Student: The target is a helix-turn-helix transcriptional regulator from Actinotignum urinale, possibly just one domain of it. The binder is an antibody Fv.

Target sequence: MSAILTDDFKAKINSLGITQLAVAKMMGITPQQFNQIWNGNAQPSTTFIVKAIQAGLGENFSDIAEARAEESQQQK

Starting binder: VH: EVKLQESGPSLVKPSQTLSLTCSVTGDSISGGLFSWIRQFPGNRLEYMGFVSRNGFTNYNPSLKSRISITRDTSKNQYYLDLNSVTTEDTAVYYCANQVRLYWGQGTTVTVSS VL: DIELTQSPATLSVTPGNSVSISCRASQSVKNDDGEDILFWYQQKSHESPRLLIKYADKLESGIPSRFSGSGSGTDFTLSINSVETEDLAVYFCQQSGGNHITFGGGTKLEIK

The two are predicted to dock like this:
Amino acid sequence: MSAILTDDFKAKINSLGITQLAVAKMMGITPQQFNQIWNGNAQPSTTFIVKAIQAGLGENFSDIAEARAEESQQQK
Amino acid sequence: EVKLQESGPSLVKPSQTLSLTCSVTGDSISGGLFSWIRQFPGNRLEYMGFVSRNGFTNYNPSLKSRISITRDTSKNQYYLDLNSVTTEDTAVYYCANQVRLYWGQGTTVTVSS
Amino acid sequence: DIELTQSPATLSVTPGNSVSISCRASQSVKNDDGEDILFWYQQKSHESPRLLIKYADKLESGIPSRFSGSGSGTDFTLSINSVETEDLAVYFCQQSGGNHITFGGGTKLEIK
Repeated sequence: MSAILTDDFKAKINSLGITQLAVAKMMGITPQQFNQIWNGNAQPSTTFIVKAIQAGLGENFSDIAEARAEESQQQK
Repeated sequence: EVKLQESGPSLVKPSQTLSLTCSVTGDSISGGLFSWIRQFPGNRLEYMGFVSRNGFTNYNPSLKSRISITRDTSKNQYYLDLNSVTTEDTAVYYCANQVRLYWGQGTTVTVSS
Repeated sequence: DIELTQSPATLSVTPGNSVSISCRASQSVKNDDGEDILFWYQQKSHESPRLLIKYADKLESGIPSRFSGSGSGTDFTLSINSVETEDLAVYFCQQSGGNHITFGGGTKLEIK
């Protein structure tokens, strides 16, 4: 099992009209950490999810991240 | 039902600061990115900026030297201050929820001597 | 800044006919993920704008299916099939794909 960002969360970020660098600043995380999670190179941590909620990008964990079962030879 | 309602003076003199309040009712500030947008005579819309739940601000660069958007979570309100106004700042001012993309009713502000 | 140019500025139509409104961007409105971050709004007299279309072609919940959006990159269209008298309004496009949110100049739809 792994965690991924929800499509709805990504859509919210994409609609803000600001750079991903600015989103990282808003959340209080490093741009590198944001980029890794955004691109699927790292899982969204509890800290990432809490900071997204604190910034107003969701009300609960499921607004930001969802569980994804690992499938054989499948991704995403 | 979530409602956004703008309030403040309808007339401001040139060189003064325009101050507006957006009151949020019917929901907590849980979708907490709130923006200001203005509409000039002749329908042109201009995005002004937003403030996040935790106080981060992002402003239109054309206004950055004059604008401040703030919030008070205890009152479920957020605010626009625009300094050093001129007659060109005459517009209808809307507050909006940036995340859910819905707008308040708007308030007309005239800048005139 | 990404400049949005709408055409025509004014459009007159008989109820039952169909119309198209163009929004042309000075640069692509695609974000870092390649999605077209373009929205369409309707503004009736004495009202605030109402969202019609999200992400170029996704109809907002509660909006009549006679409204549709299309296009990609820099060239976008709002279509209204079988216009009704209640569709009298000014229509705006908005982009959020760049570093700043901008709006088109609006298209006034008049009903004859």

Where is the site?

Tutor: It spans helical target residues, including N14, S15, L16, M26, W38, Q54 and A55, and loop residues such as G17, I18, G56 and L57. HC and LC mark the binder's heavy and light chains, each numbered sequentially. All structures and outcomes here come from computation, not experiment.

Student: With the starting design as the baseline, does HC R53G improve binding?

Tutor: No, it's a large predicted step backward. In CDR-H2, arginine hydrogen-bonds to the backbone of target I53 and packs against Q54, A55 and G56. Glycine keeps only the backbone-to-backbone bond with A55, and neighbouring HC N54 stops packing on target Q54. The long side chain seems to anchor this loop at the helix end.

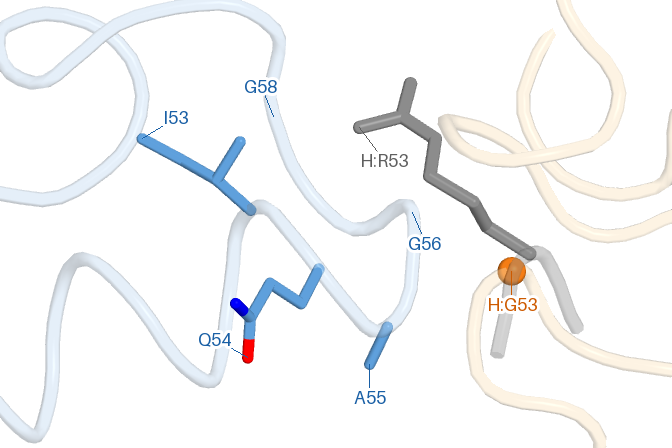
HC R53G near target I53, Q54, A55 and G56, with the old side chain gray, the new one orange and target residues blue. These views use one predicted model apiece and draw its polar contacts as dashes; the discussion ignores those that don't recur across predictions.

Student: Is LC D32K an upgrade?

Tutor: No, more of a predicted sidegrade, so the baseline stays. Aspartate and lysine alike only graze target Q20 from CDR-L1. That may be why reversing the charge matters so little, even though LC I101 loses its packing on target G17.

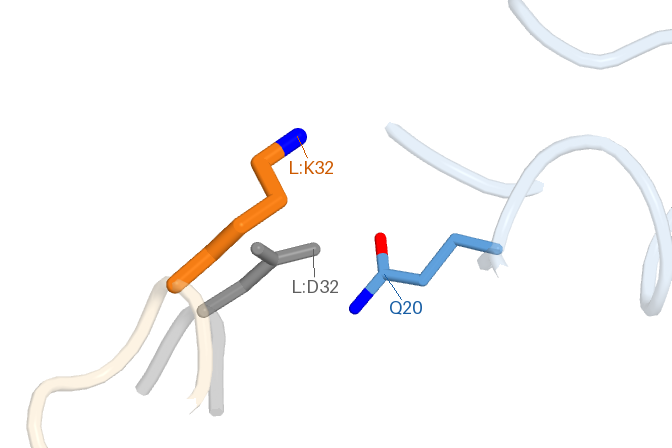
LC D32K beside target Q20.

Student: What is your verdict on LC I101M?

Tutor: Unfavourable; predicted binding goes down. This CDR-L3 isoleucine rests on target G17, which methionine hardly reaches. Glycine has no side chain to grip, so a compact, branched partner may cover it better than a flexible one.

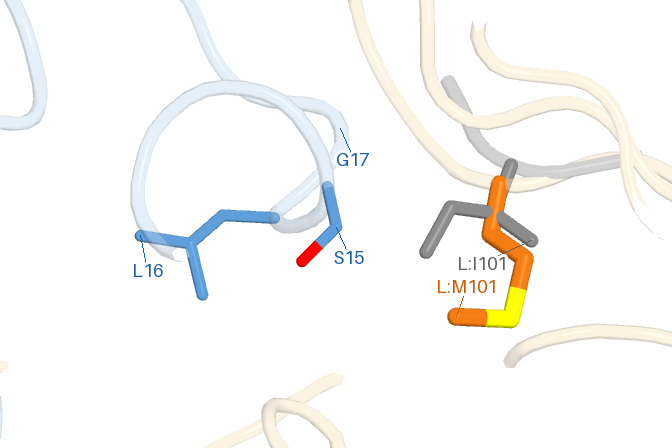
LC I101M with target S15, L16 and G17.

Student: Does HC L33D make the association less stable?

Tutor: Yes, far less stable in the prediction. The CDR-H1 leucine sits against target L16, M26, G56 and L57, a largely hydrophobic patch. With aspartate, no reliable binding pose emerges. Burying a carboxylate there would cost it its water with little compensation.

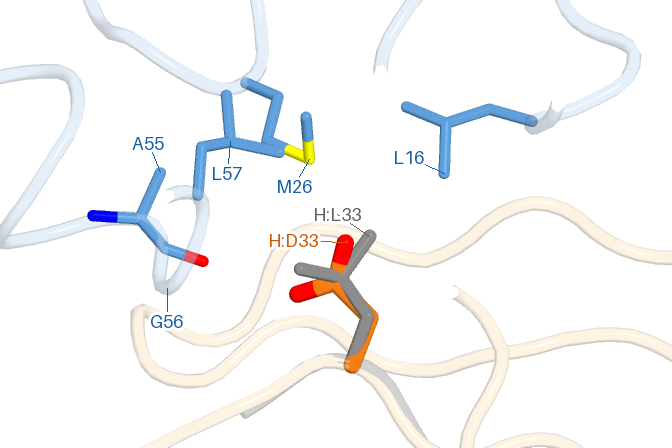
HC L33D, laid onto the earlier design's pose, with target L16, M26, G56 and L57.

Student: Is HC W33, from the mutation L33W, an improvement on the baseline?

Tutor: No, it's expected to be a big step backward. Leucine's packing gives way to an uncertain pose, so there are no new contacts to trust. Tryptophan is hydrophobic, but its double ring is probably too bulky for this space.

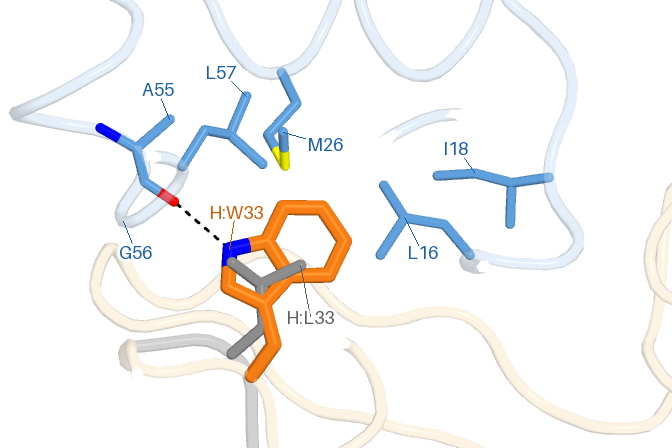
HC L33W among target L16, I18, M26 and L57.

Student: Would HC L33E be an upgrade?

Tutor: No, a severe predicted downgrade, again without a dependable pose. Glutamate reaches farther than aspartate but still brings a charge to leucine's greasy patch. Together, these designs suggest limits on both polarity and size.

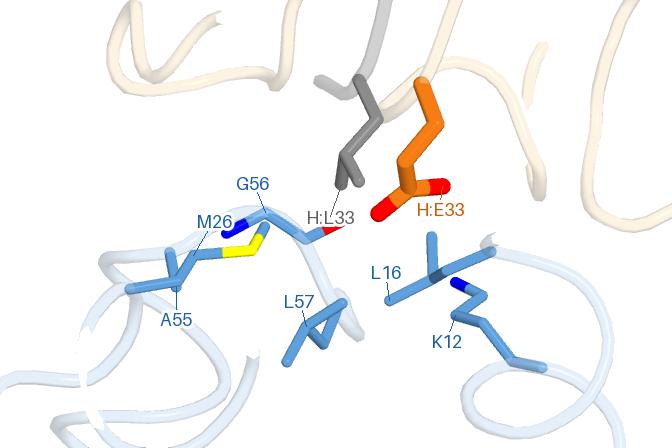
HC L33E with target K12, L16, M26 and L57.

Student: How would you judge HC N54G?

Tutor: Strongly unfavourable; computed binding falls sharply. This CDR-H2 asparagine hydrogen-bonds to the backbone of target M26, pairs its own backbone with Q54, and packs on Q54 and A55. Glycine merely brushes Q54. HC R53 also loses its Q54 packing and A55 bond, and HC L33 leaves target G56, suggesting that asparagine steadies its neighbours.

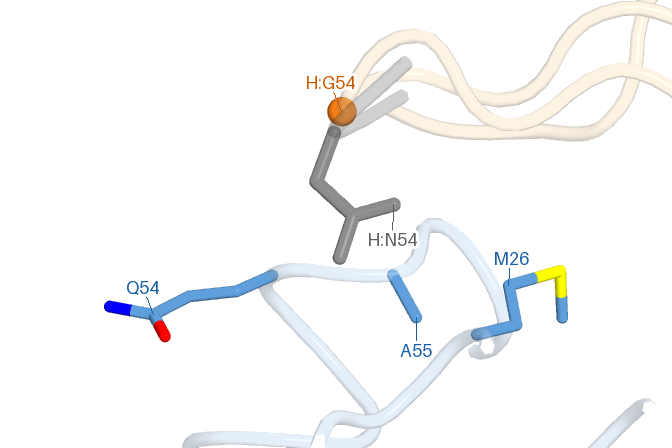
HC N54G with target M26, Q54 and A55.

Student: Does LC S96D destabilize the complex?

Tutor: Yes, it's predicted to be much less stable. The CDR-L3 serine packs on target S15 and hydrogen-bonds to its backbone, whereas the aspartate design cannot be placed with confidence. A hydroxyl can donate a hydrogen bond to a backbone carbonyl; a larger, charged carboxylate cannot, which may be the problem.

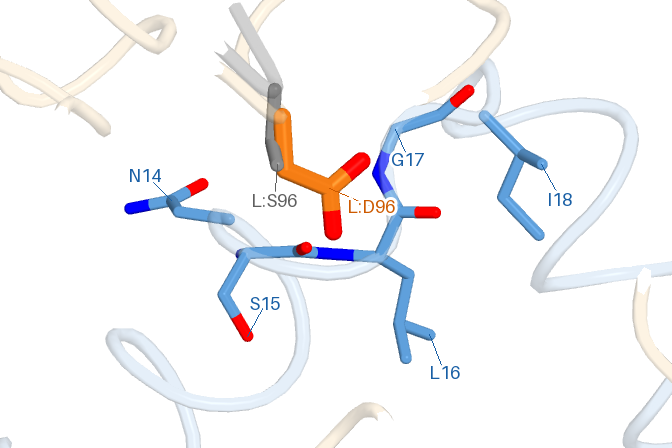
LC S96D, laid onto the earlier design's pose, near target N14, S15, L16 and G17.

Student: Does LC D33V improve on the baseline?

Tutor: No, the prediction is a step backward. In CDR-L1, aspartate packs on target W38 and hydrogen-bonds to it, presumably through the indole NH. Valine cannot accept that bond and scarcely meets the ring, while LC Y55 loses its packing on target A11. Even a tryptophan can favor a polar partner.

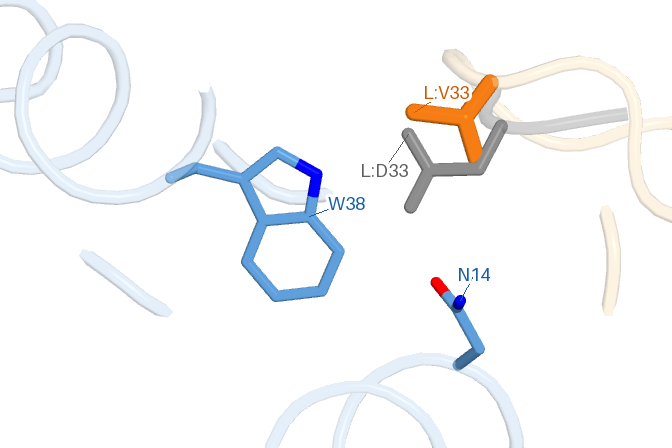
LC D33V near target N14 and W38.

Student: Is LC I37L an upgrade?

Tutor: Yes, a predicted upgrade, and it becomes the baseline. Both isomers pack on target N14 from CDR-L1, so the contacts don't explain the gain. Moving the branch one carbon farther from the backbone may simply give a more comfortable fit.

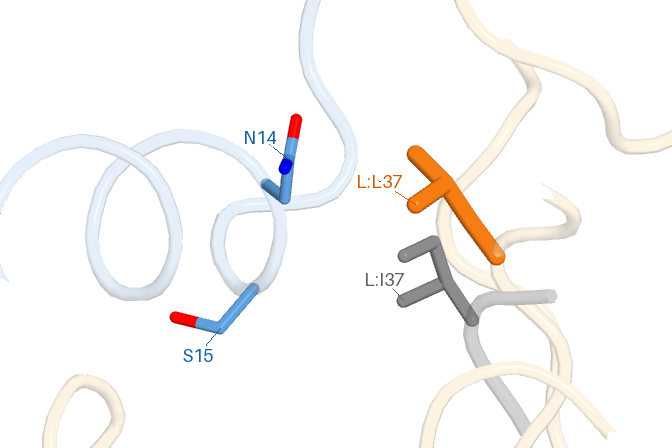
LC I37L beside target N14 and S15.

Student: With LC L37 carried forward, what is the verdict on HC S30L?

Tutor: Unfavourable; modelled binding drops. In this baseline the CDR-H1 serine only skims target E59, and leucine does no more. The contacts leave the loss unexplained, though a greasy side chain has little to offer an acidic neighbour.

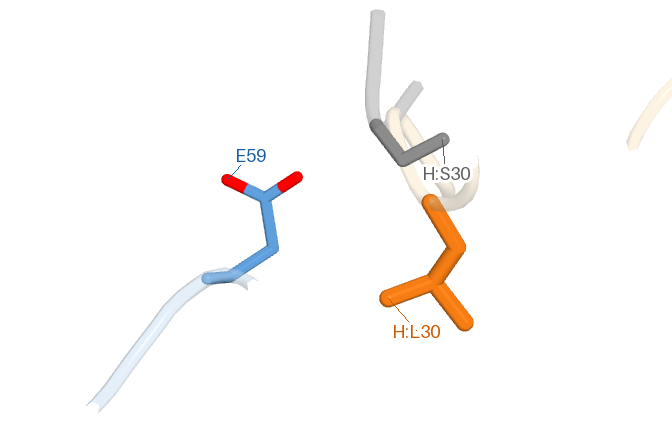
HC S30L near target E59.

Student: Does HC N54L weaken the association?

Tutor: Yes, the predicted weakening is large. Asparagine's contacts with target M26, Q54 and A55 give way to an unreliable pose. Leucine is similar in size but has no amide. Since glycine also fares badly, the side-chain hydrogen bond probably matters beyond just filling space.

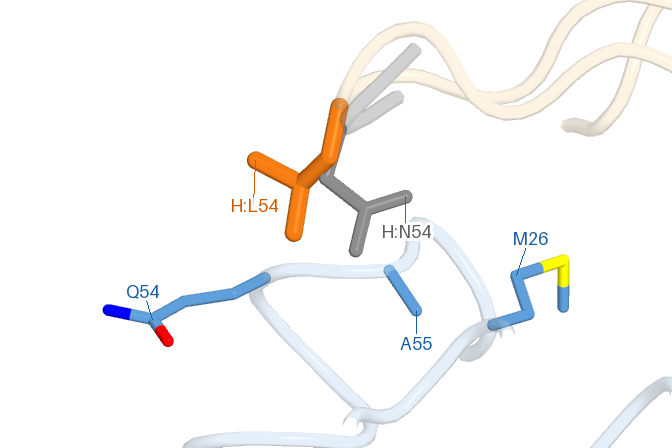
HC N54L among target M26, Q54 and A55.

Student: Is HC L101F an improvement?

Tutor: No, it's a major predicted setback. In this baseline, the CDR-H3 leucine packs on target S15; phenylalanine makes no consistent target contact. HC Q98 gains a hydrogen bond to the backbone of target L16, evidently not enough to compensate. The rigid ring may fit poorly here.

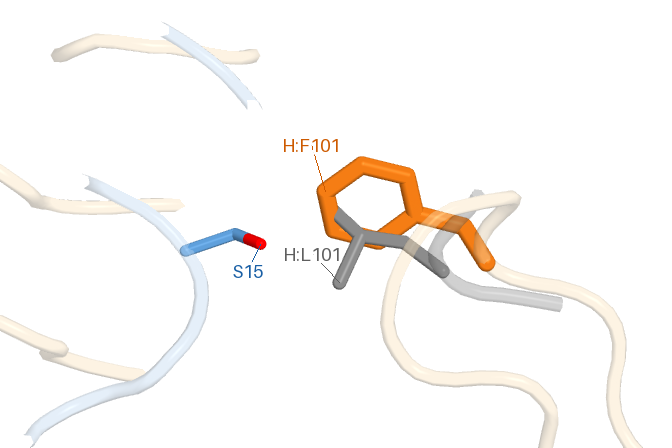
HC L101F near target S15.

Student: Does HC L33I count as an upgrade?

Tutor: Yes, a computed upgrade, and it joins LC L37 in the baseline. Leucine by now packs on target M26, G56 and L57; isoleucine keeps those and restores the L16 contact seen at the start. HC G32 gains a backbone-to-backbone hydrogen bond with target G56, and HC F50 adds packing on L16. Unlike the acids and tryptophan, isoleucine preserves both size and hydrophobicity, and its shape seems to seat the region better.

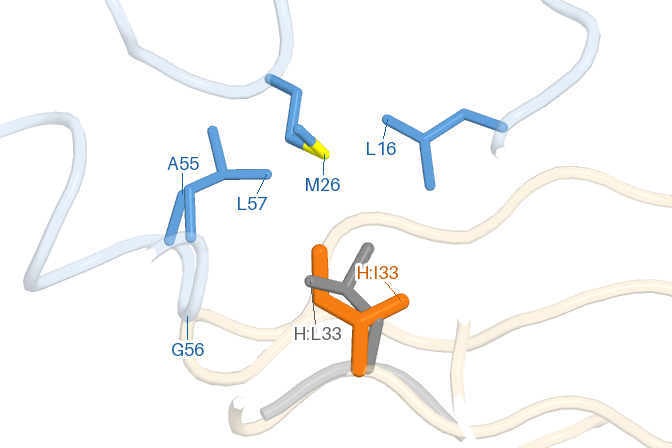
HC L33I with target L16, M26, G56 and L57.

Student: What verdict would you give LC N31Y?

Tutor: Very unfavourable; expected binding goes well down. The CDR-L1 asparagine hydrogen-bonds to target N14, while tyrosine instead packs on N14, Q20 and W38. Meanwhile LC D33 loses its bond to W38, LC E35 its bond to N14, and LC Y55 its packing on N14. The ring touches more residues but apparently disrupts a polar network.

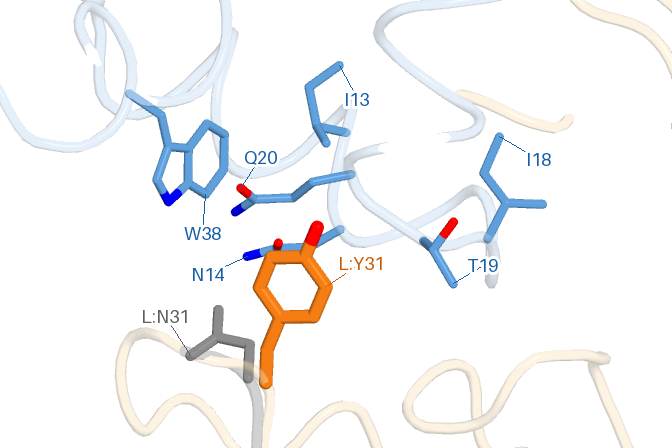
LC N31Y among target N14, Q20 and W38.

Student: Does HC F56I make the complex less stable?

Tutor: Yes, much less stable by prediction. The CDR-H2 phenylalanine lies against target K25 and M26, but isoleucine keeps only M26, and the backbone bond between HC G32 and target G56 disappears. A broad ring probably covers lysine's aliphatic stem and the methionine together in a way the shorter side chain cannot.

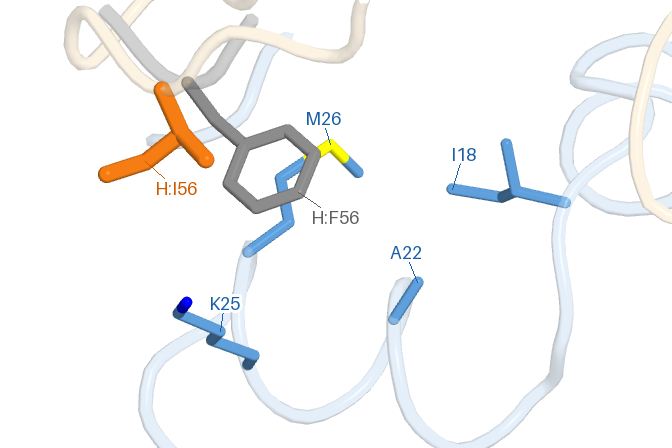
HC F56I with target A22, K25 and M26.

Student: Which design is best overall?

Tutor: The one carrying LC I37L and HC L33I, which is predicted to bind far better than the start and has a confidently modelled interface.

Final sequence: VH: EVKLQESGPSLVKPSQTLSLTCSVTGDSISGGIFSWIRQFPGNRLEYMGFVSRNGFTNYNPSLKSRISITRDTSKNQYYLDLNSVTTEDTAVYYCANQVRLYWGQGTTVTVSS VL: DIELTQSPATLSVTPGNSVSISCRASQSVKNDDGEDLLFWYQQKSHESPRLLIKYADKLESGIPSRFSGSGSGTDFTLSINSVETEDLAVYFCQQSGGNHITFGGGTKLEIK

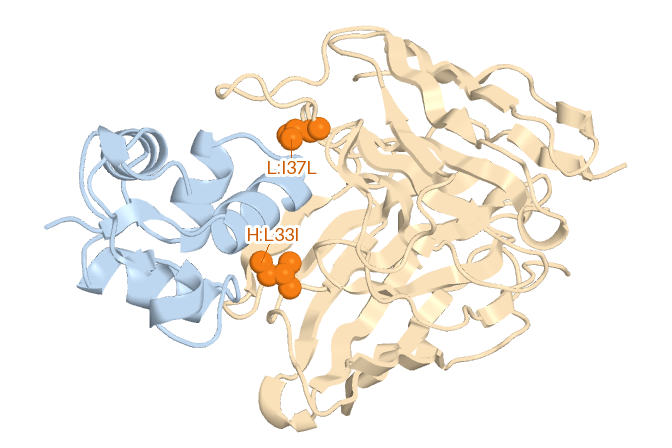
The whole final complex, with the target pale blue, the binder pale orange and side chains that differ from the start as orange spheres.

Student: So what does this target want from a binder?

Tutor: The predictions favor closely fitted hydrophobic packing supported by specific hydrogen bonds. The patch around target L16, M26 and L57 prefers a medium, branched side chain at HC 33, with isoleucine the best of those tried, and the ring of HC F56 over K25 and M26. The helix end calls for HC R53 and N54 to bond with the target's backbone; in the final model, that arginine also forms a salt bridge with target E59.

Around target N14, S15 and W38, the models favor small polar side chains at LC N31, D33 and S96, with that aspartate also pairing with target K10 in the final design. LC L37, LC I101 and HC L101 supply aliphatic packing nearby, while LC 32 tolerates either charge.

The predictions argue against acids at HC 33 or LC 96, large rings at HC 33, HC 101 or LC 31, leucine at HC 30, and trading hydrogen-bonding side chains for glycine or greasy ones. The predicted gains here come from changing a side chain's shape while keeping its chemistry.